The target is ferritin from Murinae.

Target sequence: MGPKRRKPIPEEALAFIHRVACMQMNLSDAYMFLACLYSDDTTMTSFGAYSQDKASMKWSCAKNILAYITERGNKVCIPEIQRPEIDTHSCLQCAMAILNMENELTEILHDLQDVALTVKDNTTITFTKELIYSQRRNEDRLAWEIVELKRKEELAQKENDKNKRRLKGTRKKPRR

Starting binder sequence: MERAISRFQEELFEQLVQRVIDLMEFLNEDASKESIVEYLISYADSFGFSPKQKKAFLKFIREFLKQ

Backbone model:
Amino acid sequence: MGPKRRKPIPEEALAFIHRVACMQMNLSDAYMFLACLYSDDTTMTSFGAYSQDKASMKWSCAKNILAYITERGNKVCIPEIQRPEIDTHSCLQCAMAILNMENELTEILHDLQDVALTVKDNTTITFTKELIYSQRRNEDRLAWEIVELKRKEELAQKENDKNKRRLKGTRKKPRR
Amino acid sequence: MERAISRFQEELFEQLVQRVIDLMEFLNEDASKESIVEYLISYADSFGFSPKQKKAFLKFIREFLKQ
């Protein structure tokens, strides 16, 4: 019994671990889309940088999960990598769609935790706890970014409404 | 200000290239420049890039092919 080698991950838990890895890749792609969407918008450089950083972190997390599978002696299998179907009409709508994806990942992580406990795979229990901790911070950070996006959209709408009043003023105010 | 956006875009495009390389390694697929470019063009077509962003991305792809 070598200190580096443990029993392979039980198949039921392994299935959820693969789902988590695939979801991290899908999320990475979604954050990359946001970063690209705002790559040339100087008013959104902070959100663009956040999105780029998050895309990189999600991709690295996916790679670490695949490495974990290999380290346990299991075969890596990624049956499908799906591009997210995200409404491209607004940054806020994209960010909200990504938050929904993050919430789905959190549910999958809790299911993985339950399965890992049932099959008594202690190494997967510990690994999953680390992922859940990181995931809570991911959701909190994105919720904060969405609040900021809402504030920025509200300010932009007020400025647009102000400009429309200025233009309508050139059409002459009503008779008085 | 355009130059600052261009640097940021360049870093994003480099990250996209590395992502495609990683993905091809995970799938045991050929990571040739031609295969990488095919994936990168798919991003341009599916991400809803503005015409300006698509032009910048295609310019980056041409420079990538020269290396």

All structures and binding effects here are model predictions, and experiments might show something different.

What happens when the starting binder takes M1R, I5T and E11Q?

Result: Predicted binding is essentially unchanged. In the binder's opening loop, T5 keeps isoleucine's contact with target D40 but loses target T42, which R1 now grazes. Position 11 brushes target Q52 either way. The starting binder remains the working design.

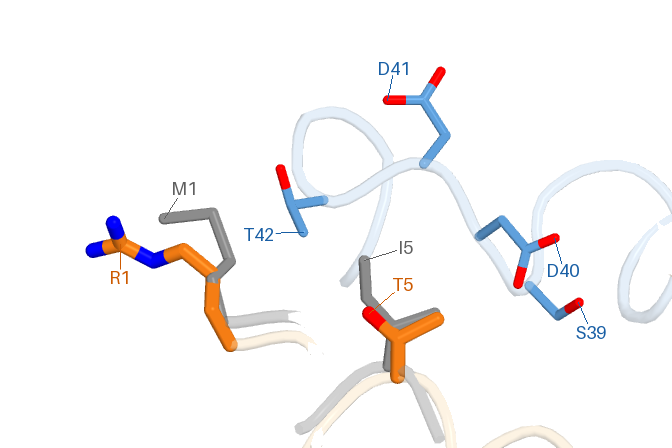
I5T and M1R beside target S39, D40, D41 and T42, with old side chains gray, new ones orange and target residues blue. The close-ups each come from a single predicted structure, whose polar contacts are dashed; the text goes by what most predictions agree on, which may be fewer bonds.

How does the binder's first helix respond to F8Y, L16I and D22W?

Result: Predicted binding holds steady, so the mutations are not kept. Y8 still lies against target S39 and Q52, and hydrogen-bonds to the backbone of G48. I16, like leucine, touches target M32. W22 gives up aspartate's hydrogen bond to target W59 and salt bridge with K63, but rests against both and reaches L66. Added packing may offset the lost polar bonds.

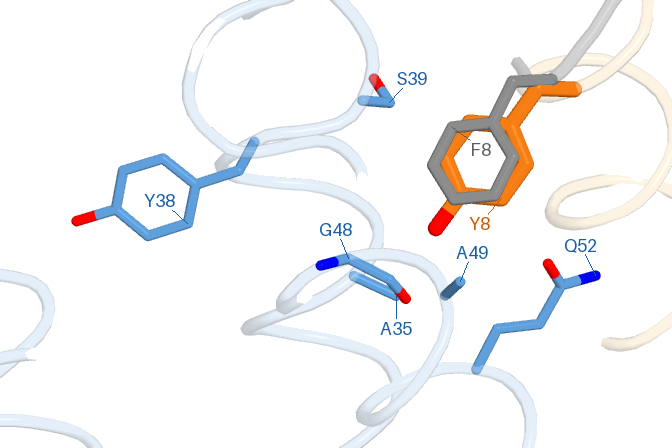
F8Y with target A35, Y38, S39, G48, A49 and Q52.

Does shortening a binder acid, with E11D, matter?

Result: There is no appreciable change in predicted binding. Either acid only skims target Q52, and a new contact between binder Y43 and target D29 brings no evident gain. The working design stays.

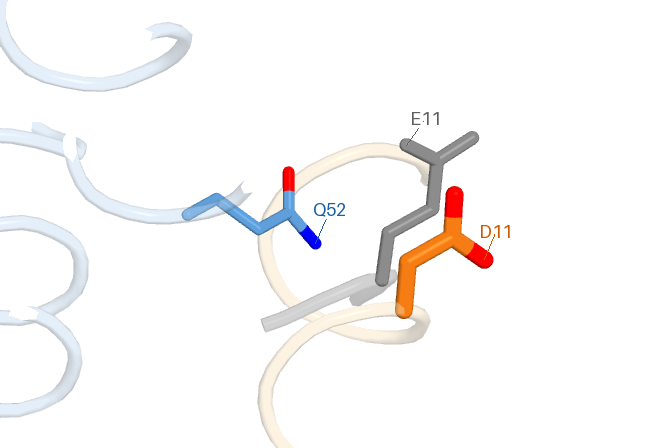
E11D beside target Q52.

What about Q15E, D22R and Q53P together?

Result: This set is predicted to diminish binding sharply and is discarded. No reliable pose emerges, so we can reason only from the old contacts. Binder Q15 lay against target M32 and S56, D22 paired with target K63, and Q53 hydrogen-bonded to target D40. Arginine could repel K63, while proline removes the hydrogen-bonding side chain and may distort the binder's third helix. The effects cannot be separated.

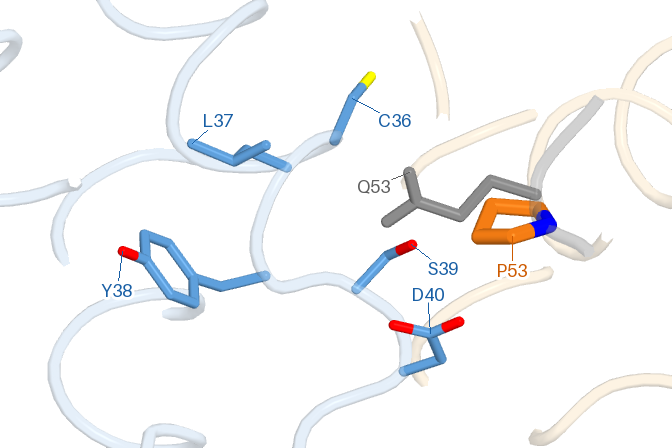
Q53P, laid onto the earlier design's pose, with target C36, L37, Y38, S39 and D40.

Suppose the first helix takes L12I, Q15L and L23M?

Result: Predicted binding stays about level. I12 retains target A35 and C36 but loses Q52, and L15 retains target M32 but loses S56. M23 stays on target W59 while trading I81 for I78. These largely nonpolar surfaces seem to accept several greasy shapes. The working design is unchanged.

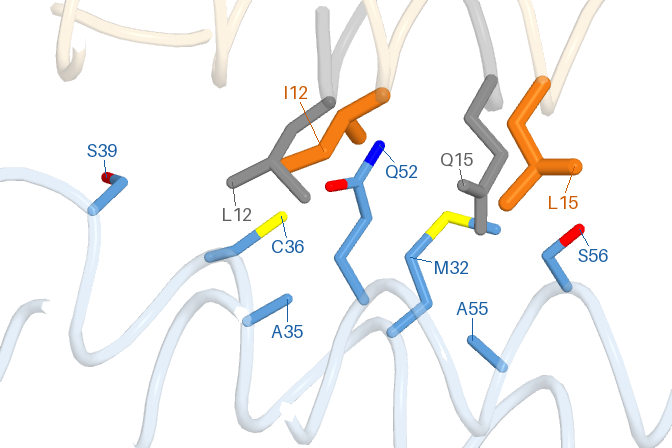
L12I and Q15L with target M32, A35, C36, S39, Q52, A55 and S56.

What follows from the more polar F26Q, S42D and S46D?

Result: Predicted binding is much the same, and nothing carries forward. Binder F26 lay against target M25, K63 and L66, whereas Q26 touches L66 and I78. D42 loses a faint contact with target R83, and D46 hydrogen-bonds to that arginine through its own backbone. Neither new acid forms a salt bridge. Position 26 apparently need not be aromatic.

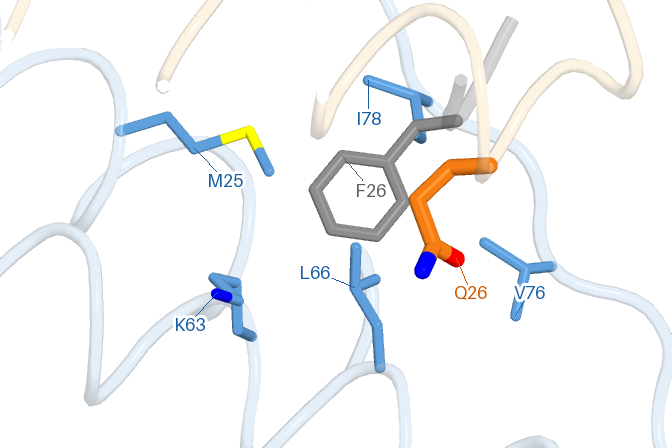
F26Q with target M25, K63, L66, V76 and I78.

How do R19Y, D22W and Y43Q fare?

Result: They are predicted to diminish binding and are dropped, with no dependable pose to inspect. Binder R19 had hydrogen-bonded to target S28 and formed a salt bridge with D29, which tyrosine cannot do. Y43, in the binder's second helix, had only grazed target D29. Since D22W was tolerated earlier, suspicion falls on the other mutations or the combination.

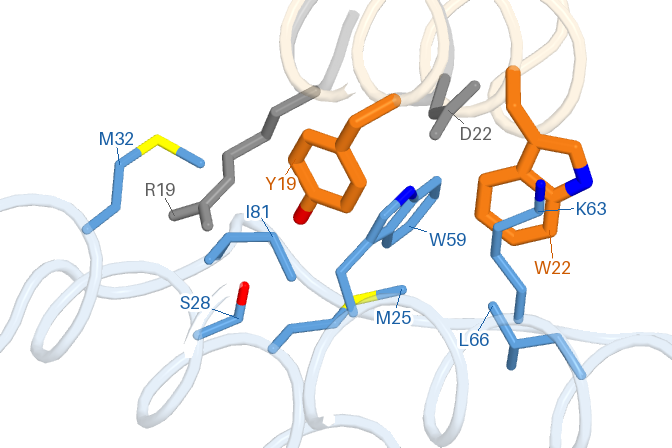
R19Y and D22W with target M25, S28, M32, W59, K63, L66 and I81.

What if the binder's phenylalanines change through F8Q, F26N and F49Y?

Result: Predicted binding is reduced, so the working design stands. The model cannot place this binder with confidence. F8 had nestled against target S39, G48, A49 and Q52, F26 against target M25, K63 and L66, and loop residue F49 against target C36. Making these contacts more polar could weaken their burial, though position 26 has already tolerated glutamine.

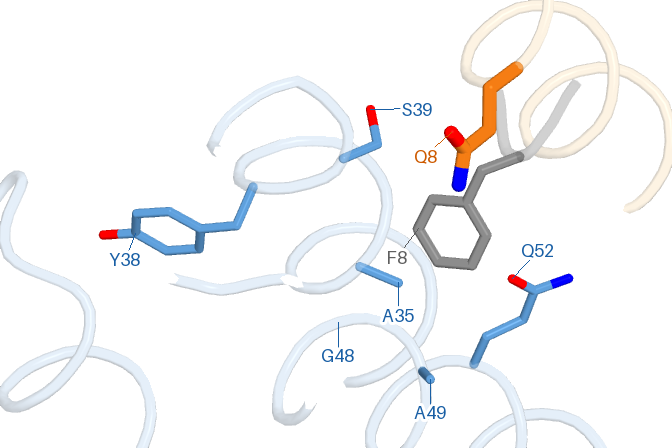
F8Q with target A35, Y38, S39, G48, A49 and Q52.

Does a nonpolar side chain, from E11V, make a difference?

Result: Predicted binding barely moves, and valine is not adopted. It skirts target Q52 as glutamate did, and binder Q15 now touches Q52 too. With acid, amide and hydrocarbon all tolerated, position 11 looks peripheral.

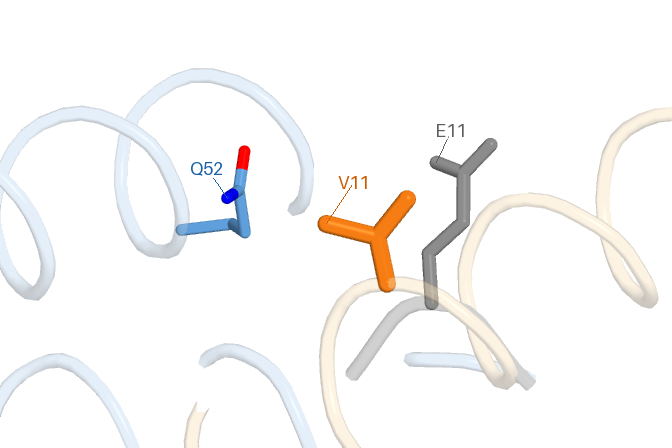
E11V beside target Q52.

Where do M1L, D22I and Y43H lead?

Result: Predicted binding falls, and the set is left behind without a trustworthy pose. Binder M1 had no lasting target contact, and Y43 very little. Isoleucine cannot reproduce D22's polar bonds to target W59 and K63, and offers less surface than the tolerated tryptophan. That may matter, but so may replacing Y43.

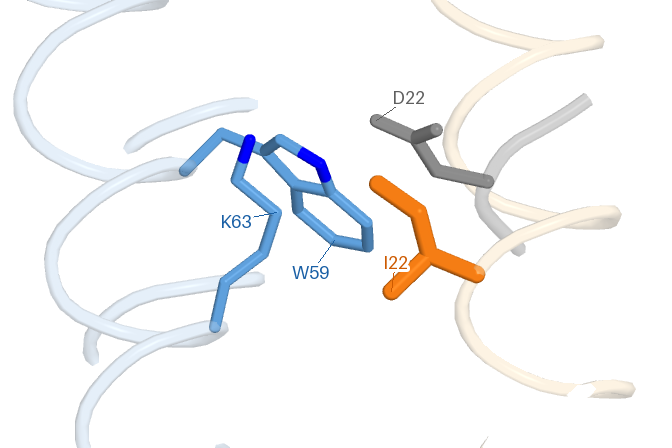
D22I with target W59 and K63.

What does exchanging one positive residue for another, R19K, do?

Result: This mutation is predicted to boost binding and enters the working design. Like arginine, binder K19 hydrogen-bonds to target S28, pairs with D29 and lies against W59. It adds a hydrogen bond to the S28 backbone, suggesting that the compact amine fits this polar spot better. Binder I5 loses touch with target D40.

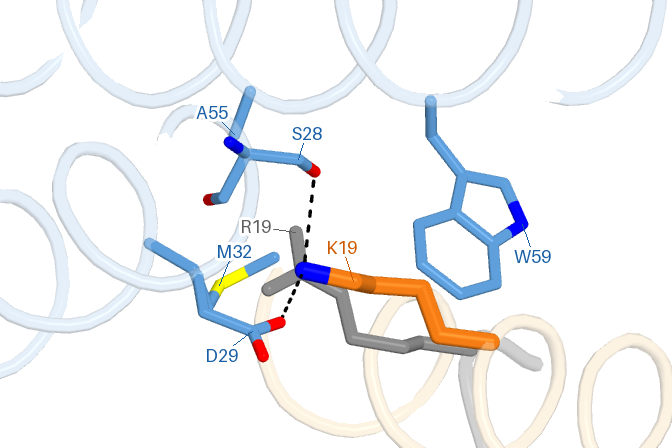
R19K with target S28, D29, M32, A55 and W59.

With K19 in place, what comes of F8M, L16K and Y39V?

Result: Predicted binding is greatly reduced, and the design is set aside. The binder shifts, with M8 leaving phenylalanine's site for target F33 and L37. K16 pairs with target D29 where leucine touched M32, and V39 meets target I78 where tyrosine met I81. Binder D22 also loses its packing against target W59. The new salt bridge apparently cannot compensate for the disturbed fit.

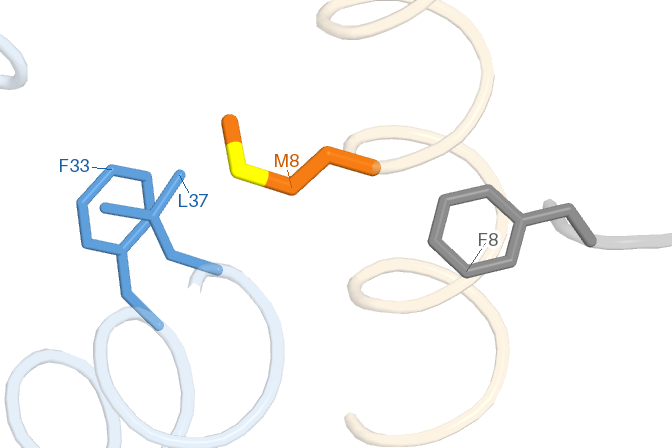
F8M with target F33 and L37, the old binder laid onto the new pose.

How about L27R, D30E and S46A?

Result: Predicted binding is improved, and all of them join the working design. R27, in the first helix, preserves leucine's contact with target I78 and adds a hydrogen bond to the P79 backbone. In the binder's loops, A46 still lies against target R83 and gains a hydrogen bond to it through its own backbone, while position 30 still makes no lasting contact. The added bonds may explain the gain, but no mutation is isolated.

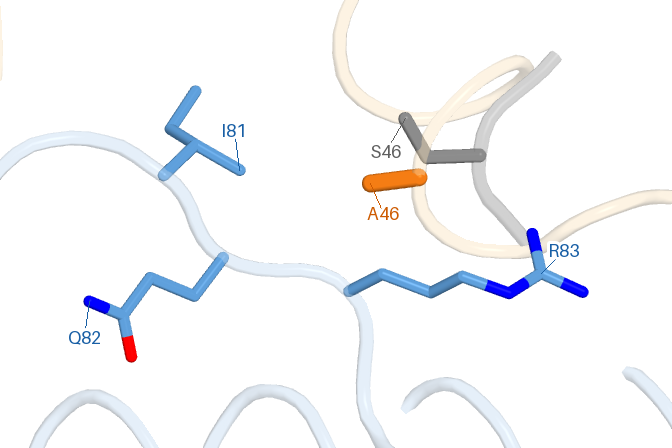
S46A with target I81, Q82 and R83.

What does adding a hydroxyl through F47Y do?

Result: It is predicted to diminish binding, so F47 stays. That binder loop residue lay against target D29, M32, F33 and P84. Tyrosine keeps M32 and F33 and hydrogen-bonds to the D29 backbone, but loses P84. Accommodating the hydroxyl perhaps costs more than the bond returns.

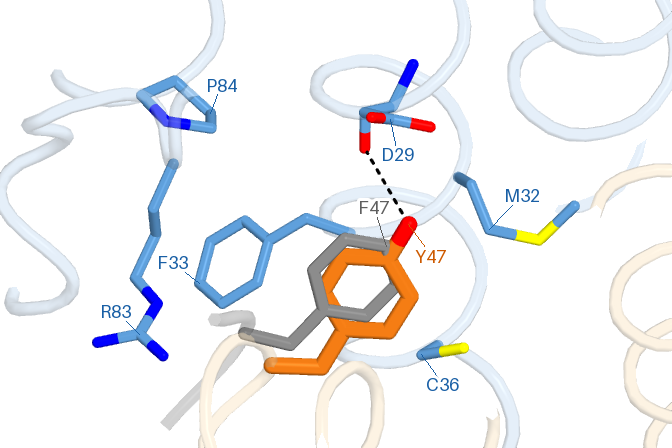
F47Y with target D29, M32, F33, C36, R83 and P84.

What happens with F26L, F47D and Q53L?

Result: The combination is predicted to boost binding and becomes the working design. L26 keeps target L66 and I78 while releasing M25 and K63. L53 exchanges a hydrogen bond to the backbone of target C36 for light contacts nearby. D47 only grazes target F33 and T88, but binder Y43 now settles against target M32 and F33 and hydrogen-bonds to the D29 backbone. Shrinking residue 47 may make room for Y43, though the credit belongs to the whole set.

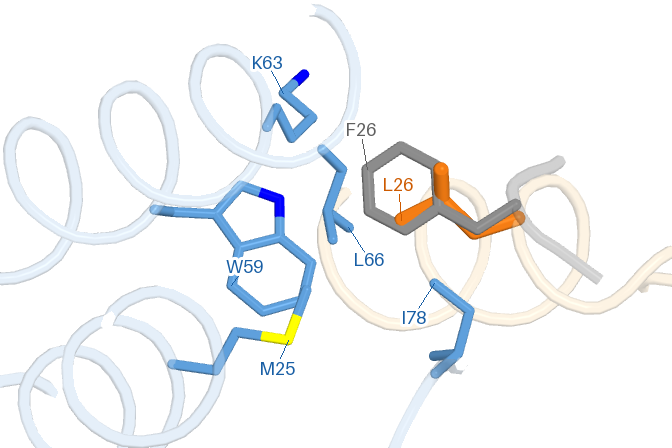
F26L with target M25, W59, K63, L66 and I78.

How do F8Q, L12I and L26Y affect this binder?

Result: Predicted binding is reduced, and they are not kept. Q8 only brushes target S39, G48, A49 and Q52, where phenylalanine sat snugly. I12 loses target C36, and the larger Y26 adds target K63. Losing the ring at position 8 is a plausible cause, since L12I was tolerated earlier, but it is not tested alone.

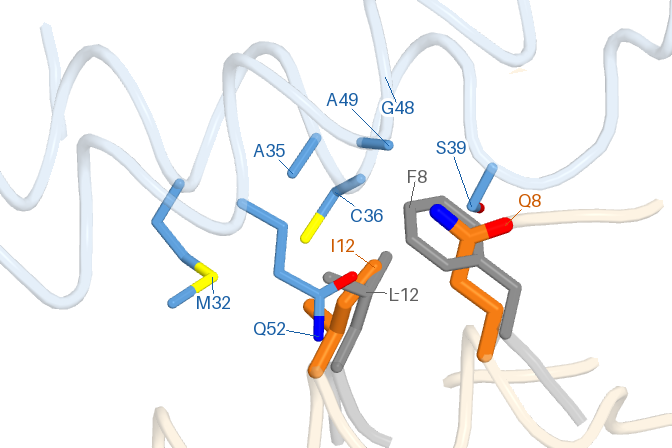
L12I and F8Q with target M32, A35, C36, S39, G48, A49 and Q52.

The best design overall carries R19K, F26L, L27R, D30E, S46A, F47D and Q53L. Its predicted binding is greatly improved over the start, and its interface is modelled with confidence.

Final binder sequence: MERAISRFQEELFEQLVQKVIDLMELRNEEASKESIVEYLISYADADGFSPKLKKAFLKFIREFLKQ

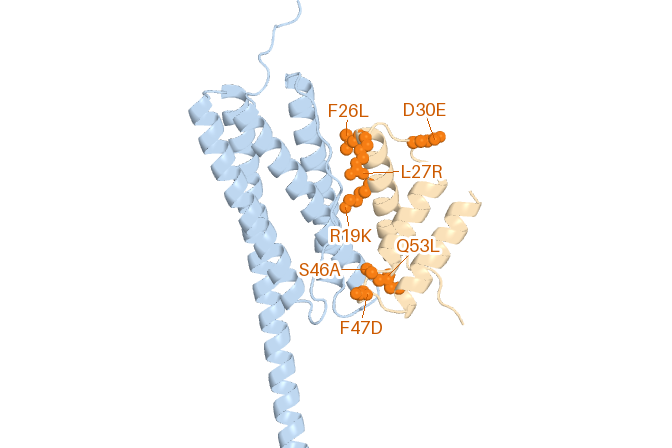
The whole final complex, with the target pale blue, the binder pale orange and side chains that differ from the start as orange spheres.

What, then, does this target want? Along the binder's first helix, the predictions favor an aromatic ring at 8 against target S39, G48, A49 and Q52, and nonpolar side chains at 12 and 16 around target M32. They favor lysine at 19 beside target S28 and D29, and support keeping aspartate at 22 for target W59 and K63. L23 covers target W59, while L26 and R27 meet target I78. Beyond that helix, they favor Y43 against target M32 and F33, alongside small residues at 46 and 47, with F49 on target F33, C36 and L37. Position 11 has room to vary.

The predictions disfavor tyrosine at 47. Less certainly, because these mutations came in groups, they argue against removing the ring at 8, placing a positive charge at 16 or 22, replacing Y43, or putting proline at 53.